# Reshaping an antibody against a ParE toxin

The antibody covered a largely helical surface of the ParE toxin from a Chitinophagaceae parDE type II toxin-antitoxin system, where hydrophobic side chains lay among polar and charged ones. All structures, and all verdicts on whether a mutation helped, hurt or left binding alone, were computed rather than measured.

Target sequence: MQINYTTDAFYALIQLVNYIESKNTQGAGLRWLSRFEKFLERKLKSASQIKLCNNIAFQQLNLRCIYFNEWIVAFSVYEDSVLIEALLHKSRISD

Starting antibody variable domains: VH: EVKLVESGGGLVQPGGSLSLSCAASGFAFEFYYMTWVRQPPGKALEWLALIRNIFDDGTTEYSASVKGRFTISRDNSQSILYLQMNALRAEDSATYYCTRLLIVGSPFYYWGQGTTLTVSS VL: DIQMTQSPASLSVSVGETVTITCRATKNVGIYLAWYQQKQGRSPQLLVYAADSLADGVPSRFSGSGSGTQFSLRINSLQSEDFGNYYCQHGYSDIATFGGGTKLEIK

Co-folded model of the target and the binder:
Amino acid sequence: MQINYTTDAFYALIQLVNYIESKNTQGAGLRWLSRFEKFLERKLKSASQIKLCNNIAFQQLNLRCIYFNEWIVAFSVYEDSVLIEALLHKSRISD
Amino acid sequence: EVKLVESGGGLVQPGGSLSLSCAASGFAFEFYYMTWVRQPPGKALEWLALIRNIFDDGTTEYSASVKGRFTISRDNSQSILYLQMNALRAEDSATYYCTRLLIVGSPFYYWGQGTTLTVSS
Amino acid sequence: DIQMTQSPASLSVSVGETVTITCRATKNVGIYLAWYQQKQGRSPQLLVYAADSLADGVPSRFSGSGSGTQFSLRINSLQSEDFGNYYCQHGYSDIATFGGGTKLEIK
Repeated sequence: MQINYTTDAFYALIQLVNYIESKNTQGAGLRWLSRFEKFLERKLKSASQIKLCNNIAFQQLNLRCIYFNEWIVAFSVYEDSVLIEALLHKSRISD
Repeated sequence: EVKLVESGGGLVQPGGSLSLSCAASGFAFEFYYMTWVRQPPGKALEWLALIRNIFDDGTTEYSASVKGRFTISRDNSQSILYLQMNALRAEDSATYYCTRLLIVGSPFYYWGQGTTLTVSS
Repeated sequence: DIQMTQSPASLSVSVGETVTITCRATKNVGIYLAWYQQKQGRSPQLLVYAADSLADGVPSRFSGSGSGTQFSLRINSLQSEDFGNYYCQHGYSDIATFGGGTKLEIK
């Protein structure tokens, strides 16, 4: 299962990791990124079994959601890959 | 499922040229910096070159040992990293690895098996 | 350019002993230092990143420490599978540099 990102989603990931690094002790962003990548690898093994997002707009776009700490990862599933389309703080979205 | 596969190594005479390839899969190649690292037989690892991602316009850096002789490049549509090596010397004999990194400060998490270059008369 | 000096160059120890390998940088690299293990005939494998964070799957007998210019890798209760070469590497900037390596031999 290949994990792909939209350009906007990947840029958001880079900005988030750099933000965590800048706001916390050195290495915090690297440790967060390591945990995040492991989480994606584990959760997205069975991506097609994951429920659609609770947010109605994301549901209508056929997006599935997984949750890492305070962060929502919204993605779509294709034949041999997933496409991560958004990475956003859960406060930015209503259920 | 991140995979890096180096190829193109072989036997070359001093002063010759050779191009190495690194086939990447399992990740969004265009968003990562890519790096070449080599290891002469029985010697330490040596960082050689880096090429940046699409957000940094594919800009490059080189170690002093290879600057001017080696050129790193990438094909994001095929997810292939290249190293063009010119004016080869005996001390360039090594196993060559490609690696990736996402941000400054990241370690090299994934390594391929390497491809071996021998420069001899 | 930042150079990394690693010591000792080689070390011969018995299973069950504790070893410490050191790495010194010519410039302050913060905590952006990694340690790698390389067994003969194999590719390097990450052990430690960010000076003291263990990579996934690395046994807890390995630990890293240090900041700035001086760093250490400690292996408690050495196992037979721990022999091989060890390298430090700074990631302070886009340019990286490896230490000269430490060959760990089981007595």

H: and L: mark the heavy and light chains, each numbered sequentially, and target residues carry no prefix. Each step mutated the template, meaning the best design so far, and was compared with it.

Step 1. The variant with Y to R at position L:32 was predicted to have much lower affinity. This CDR-L1 tyrosine had hydrogen-bonded to E21 and rested against E21, Q26 and L30. Arginine could in principle pair with glutamate, but no reliable binding pose emerged, suggesting that the ring's packing mattered.

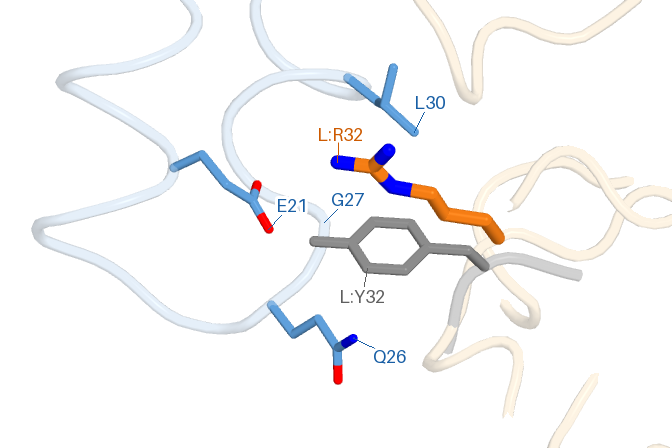
Y to R at L:32 near E21, Q26, G27 and L30, with the old side chain gray, the new one orange and target residues blue. In every panel, a dashed line is a polar contact in that particular model; the discussion ignores those that don't recur across predictions.

Step 2. Here I to G at position H:103 sharply lowered predicted binding. The isoleucine, in CDR-H3, had leaned on L30, and the mutant could not be placed with confidence. Glycine probably both removed hydrophobic cover and loosened the loop.

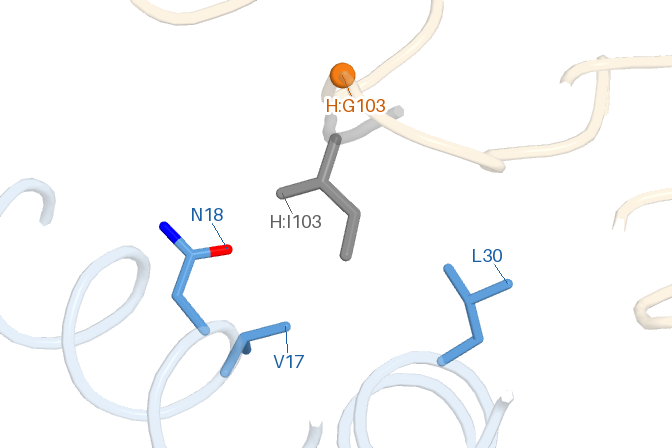
I to G at H:103, with target V17, N18 and L30.

Step 3. The modelled effect of G to S at position H:105 was about neutral. Both residues only grazed L30, so this spot in CDR-H3 seemed to accept a small side chain without profiting from it. The template was kept.

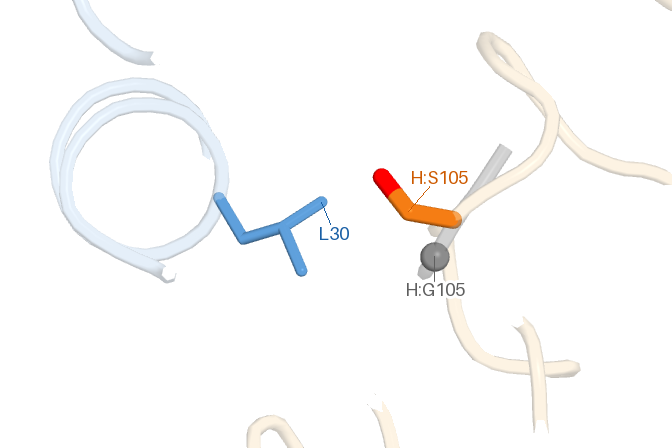
G to S at H:105, beside target L30.

Step 4. Checked in silico, G to D at position L:30 looked like a downgrade. Aspartate pressed against Q26, which the CDR-L1 glycine had only brushed. However, L:I31 lost its backbone hydrogen bond to Q26, and L:Y32 stopped packing against E21 and Q26. The new contact apparently cost more than it supplied.

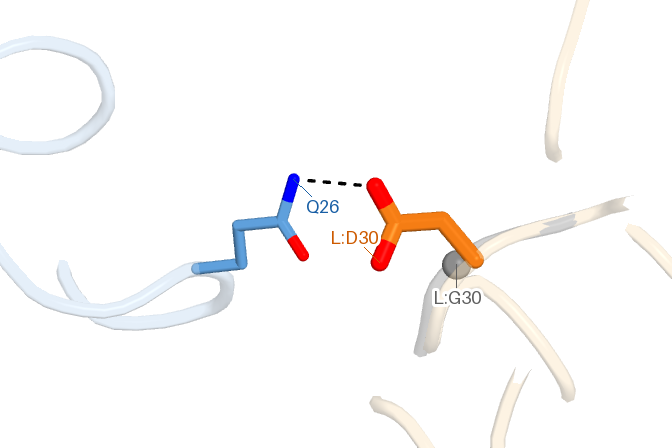
G to D at L:30, beside target Q26.

Step 5. Together, F to V at position H:31 and Y to H at position L:32 appeared to compromise predicted binding. H:F31, in CDR-H1, had covered Y5, T7 and F10, while L:Y32 had engaged E21, Q26 and L30. Both replacements were smaller, but the pose was uncertain and their effects could not be separated.

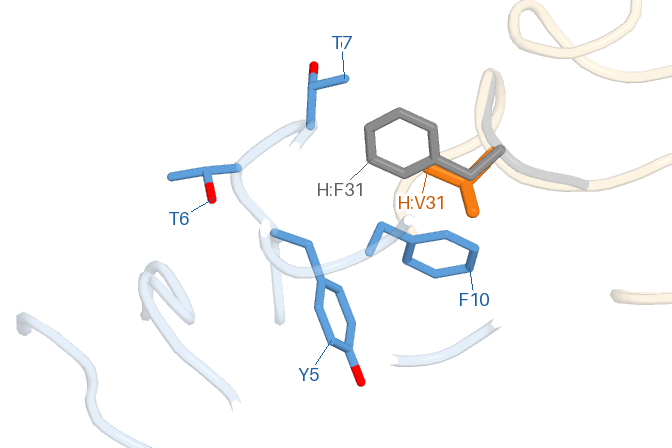
F to V at H:31 near Y5, T6, T7 and F10, with the variant laid onto the template's pose.

Step 6. Bearing Y to D at position L:49, the antibody was expected to bind far less strongly. This framework tyrosine had lain against L30 and R31. Aspartate offered R31 an opposite charge, yet gave no dependable pose, perhaps because a short, charged group could not cover the leucine.

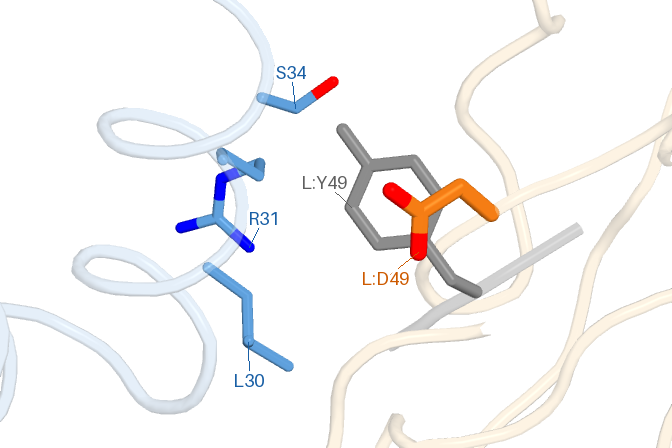
Y to D at L:49, with target L30, R31 and S34.

Step 7. The variant combining S to F at position H:106 with I to P at position L:95 was predicted to have higher affinity, and became the template. Where the CDR-H3 serine had skimmed L30, phenylalanine nestled against V17, L30 and L33, a good chemical match. In exchange, H:L102 lost its packing on L33, as did H:I103 and L:Y32 on L30. Neither residue at L:95, in CDR-L3, touched the target steadily. The ring was a plausible explanation, but proline might also have helped by stiffening its loop.

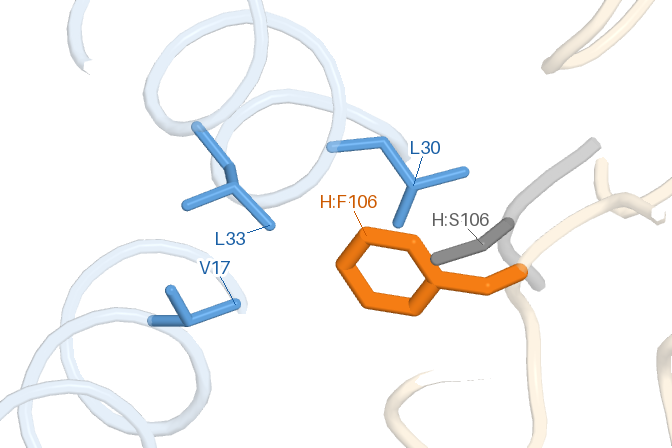
S to F at H:106, with target V17, L30 and L33.

Step 8. Here F to I at position H:31, with Y to H at position L:32, greatly reduced predicted binding. No trustworthy pose replaced the old contacts of H:F31 with Y5, T7 and F10, or of L:Y32 with E21 and Q26. Isoleucine lacked the flat ring and histidine lacked tyrosine's reach, so either might have been responsible.

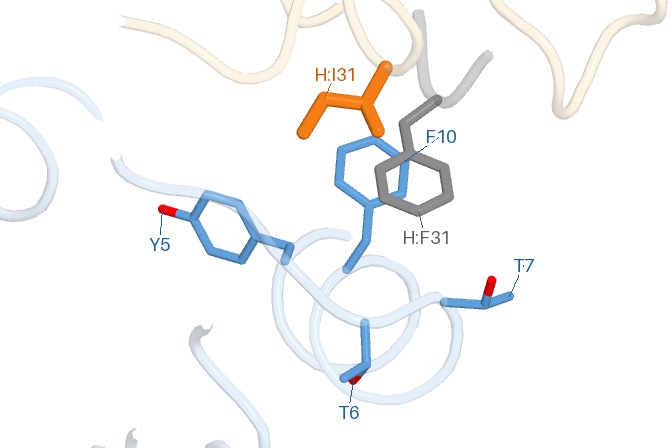
F to I at H:31, with target Y5, T6, T7 and F10.

Step 9. The modelled effect of Y to R at position L:49 was a steep drop in binding. Tyrosine's seat on L30 and R31 gave way to an uncertain pose. Arginine might have repelled R31, but since aspartate had also fared badly, loss of the ring was the simpler explanation.

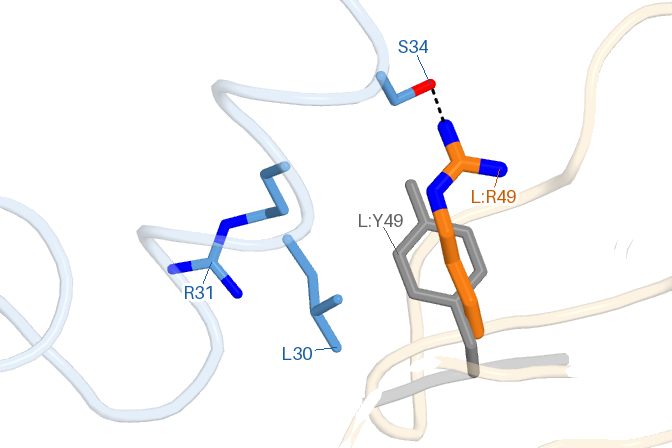
Y to R at L:49, with target L30, R31 and S34.

Step 10. In silico, F to Y at position H:55 looked like a major downgrade. In the template, this CDR-H2 ring sat against T7, F10, Y11 and I14. Adding just a hydroxyl left no convincing pose, hinting at a snug site with little room for a polar tip.

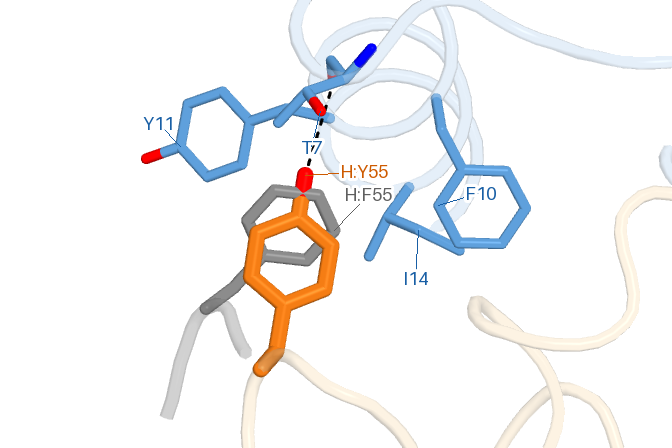
F to Y at H:55, with target T7, F10, Y11 and I14.

Step 11. Pairing F to W at position H:31 with F to L at position H:55 appeared to compromise predicted binding severely. The original rings had shared T7 and F10. One side chain grew while the other shrank, and with no reliable pose, neither could be singled out.

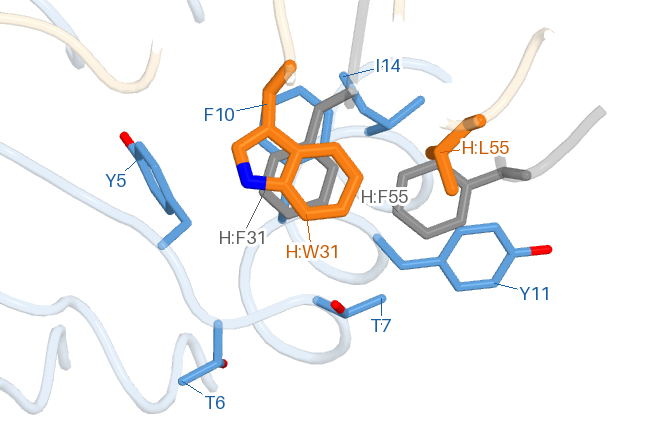
F to W at H:31 and F to L at H:55, around target Y5, T7, F10, Y11 and I14.

Step 12. With N to A at position H:53 and I to V at position H:103, the antibody was expected to bind much more weakly. H:N53, in CDR-H2, had only grazed I14, and H:I103 now merely brushed I14 and N18. Such light contacts did not explain why the pose became uncertain, though either residue might have supported its loop.

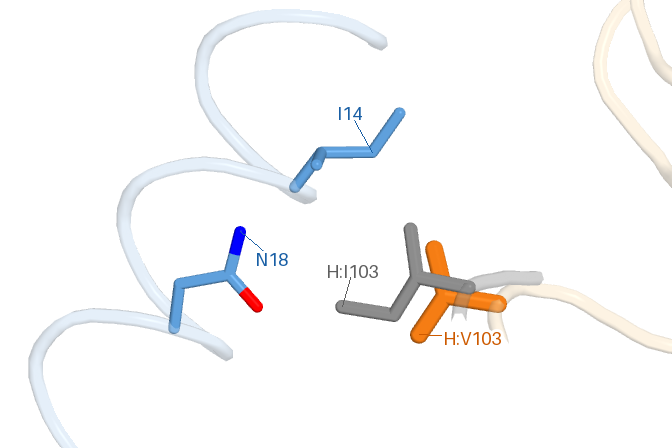
I to V at H:103, with target I14 and N18.

Step 13. The variant with G to S at position L:30 was predicted to have far lower affinity. Serine turned glycine's faint touch on Q26 into a hydrogen bond, and packing appeared between H:L102 and L33, L:Y32 and L30, and L:D56 and K38. Yet, as with aspartate, Q26 lost both its bond to the L:I31 backbone and its packing with L:Y32. Glycine probably allowed the loop shape those contacts needed.

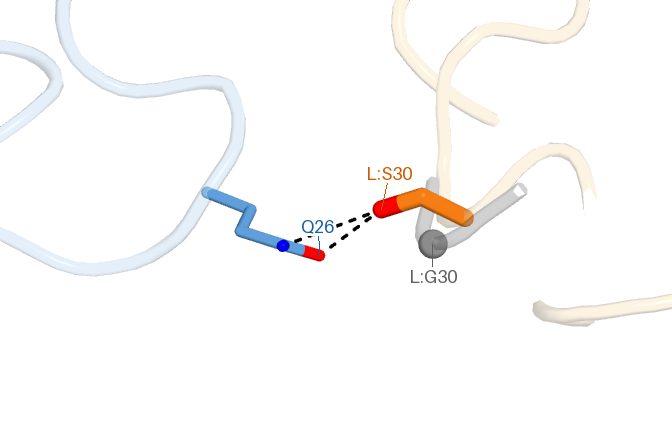
G to S at L:30, beside target Q26.

Step 14. Here F to L at position H:55, on its own, sharply lowered predicted binding. Leucine was still hydrophobic, but gave no credible pose in place of the ring's fit against T7, F10, Y11 and I14. Shape evidently mattered, and this mutation alone could have accounted for step 11.

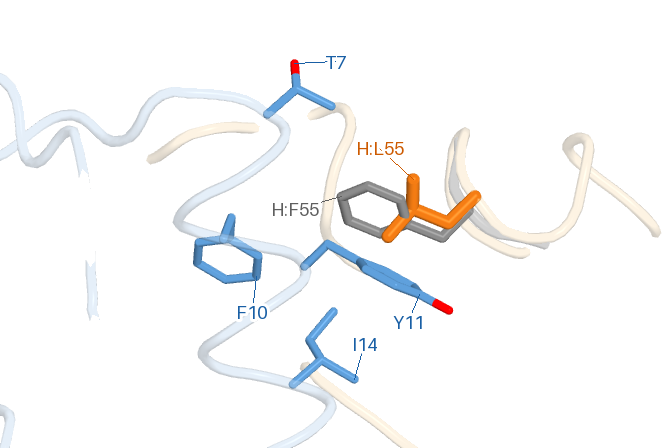
F to L at H:55 near T7, F10, Y11 and I14, with the variant laid onto the template's pose.

Step 15. The modelled effect of F to V at position H:31 plus I to V at position L:31 was a large loss of binding. The phenylalanine had covered Y5, T7 and F10, and the isoleucine had held Q26 through packing and a backbone hydrogen bond. Both side chains shrank, and the variant could not be positioned reliably.

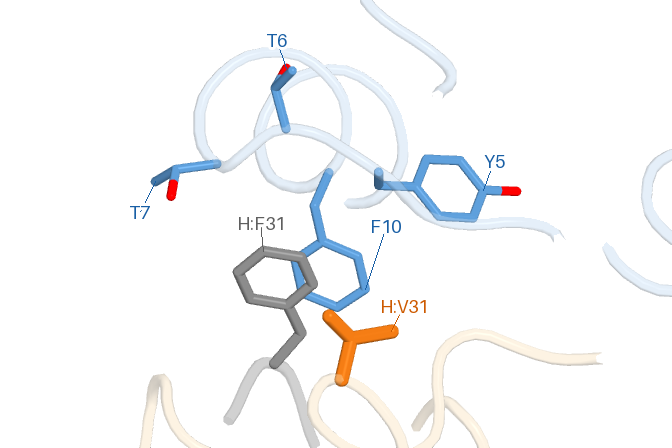
F to V at H:31, with target Y5, T6, T7 and F10.

Step 16. Checked in silico, F to I at position H:31 with F to V at position H:55 looked like a severe downgrade. Both rings around T7 and F10 were gone, and no dependable pose remained. The branched replacements probably could not cover the same surface, though their separate costs were unknown.

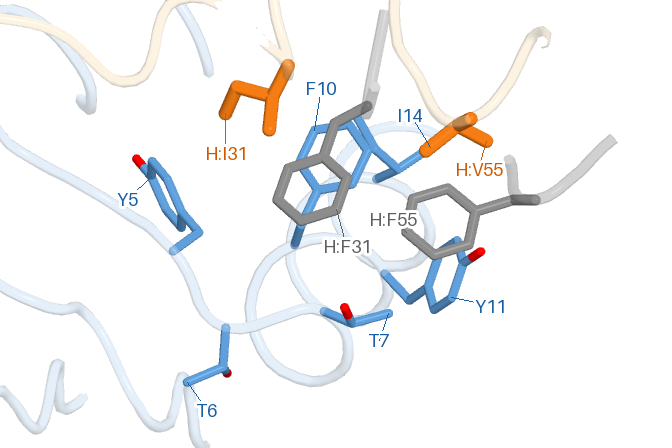
F to I at H:31 and F to V at H:55, around target Y5, T7, F10, Y11 and I14.

Step 17. By itself, I to V at position L:31 appeared to boost predicted binding, and was carried into the template. Valine kept both the backbone hydrogen bond and the packing with Q26, so the contacts did not explain the gain. The result did point to valine at H:31 as the likely liability in step 15.

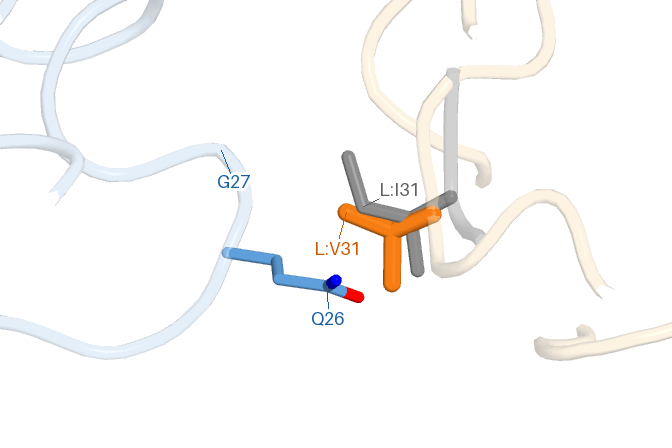
I to V at L:31, with target Q26 and G27.

Step 18. Bearing F in place of L at position H:102, the antibody was expected to bind more strongly, and became the template. The CDR-H3 leucine had rested on F10 and I14. Phenylalanine kept those partners and reached L13, V17 and L33, probably filling the hydrophobic patch more completely. Elsewhere, H:F31 gained packing on T6, and L:D56 on K38.

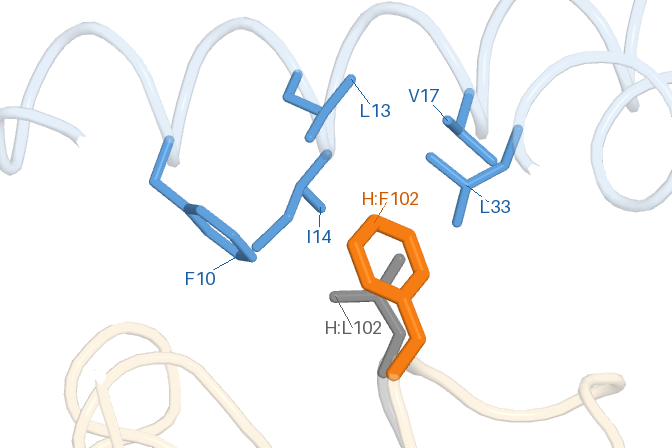
L to F at H:102, with target F10, L13, I14, V17 and L33.

That design was the best overall, with a confidently modelled interface and far better predicted binding than the start. It carried H:F102, H:F106, L:V31 and L:P95.

Final sequence: VH: EVKLVESGGGLVQPGGSLSLSCAASGFAFEFYYMTWVRQPPGKALEWLALIRNIFDDGTTEYSASVKGRFTISRDNSQSILYLQMNALRAEDSATYYCTRLFIVGFPFYYWGQGTTLTVSS VL: DIQMTQSPASLSVSVGETVTITCRATKNVGVYLAWYQQKQGRSPQLLVYAADSLADGVPSRFSGSGSGTQFSLRINSLQSEDFGNYYCQHGYSDPATFGGGTKLEIK

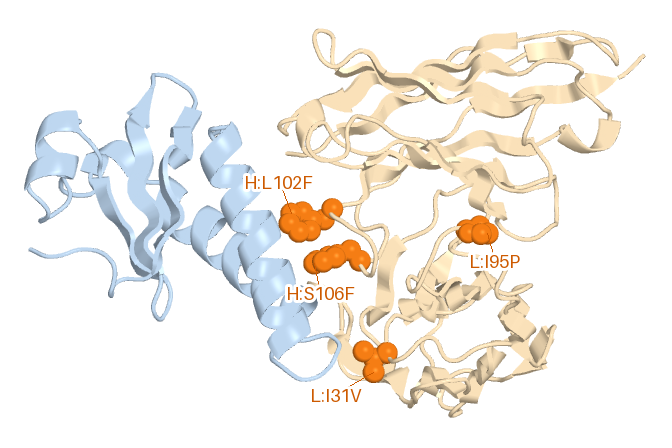
The final complex, with the target pale blue, the antibody pale orange and side chains that differ from the start as orange spheres.

For this target, the predictions favored aromatic cover of the hydrophobic helical surface. H:F102 and H:F106 lay across the patch formed by F10, L13, I14, V17, L30 and L33, although H:F106 arrived only together with L:P95. H:F31 covered Y5, T6, T7 and F10, H:Y32 also rested on F10, and H:F55 fitted T7, Y11 and I14.

On the light chain, they favored tyrosine at L:32 for E21 and Q26, tyrosine at L:49 for L30 and R31, and glycine at L:30 beside a valine at L:31, whose backbone bonded to Q26. L:S53 against R31 and the salt bridge from L:D56 to K38 persisted but were never varied.

The predictions argued against trading those tyrosines for charges, putting tyrosine or leucine at H:55, and stripping H:103 to glycine. Every variant that replaced H:F31 also fared worse, though each carried another mutation. Even a new contact with Q26 was a poor bargain when it came at the expense of the backbone hydrogen bond already there.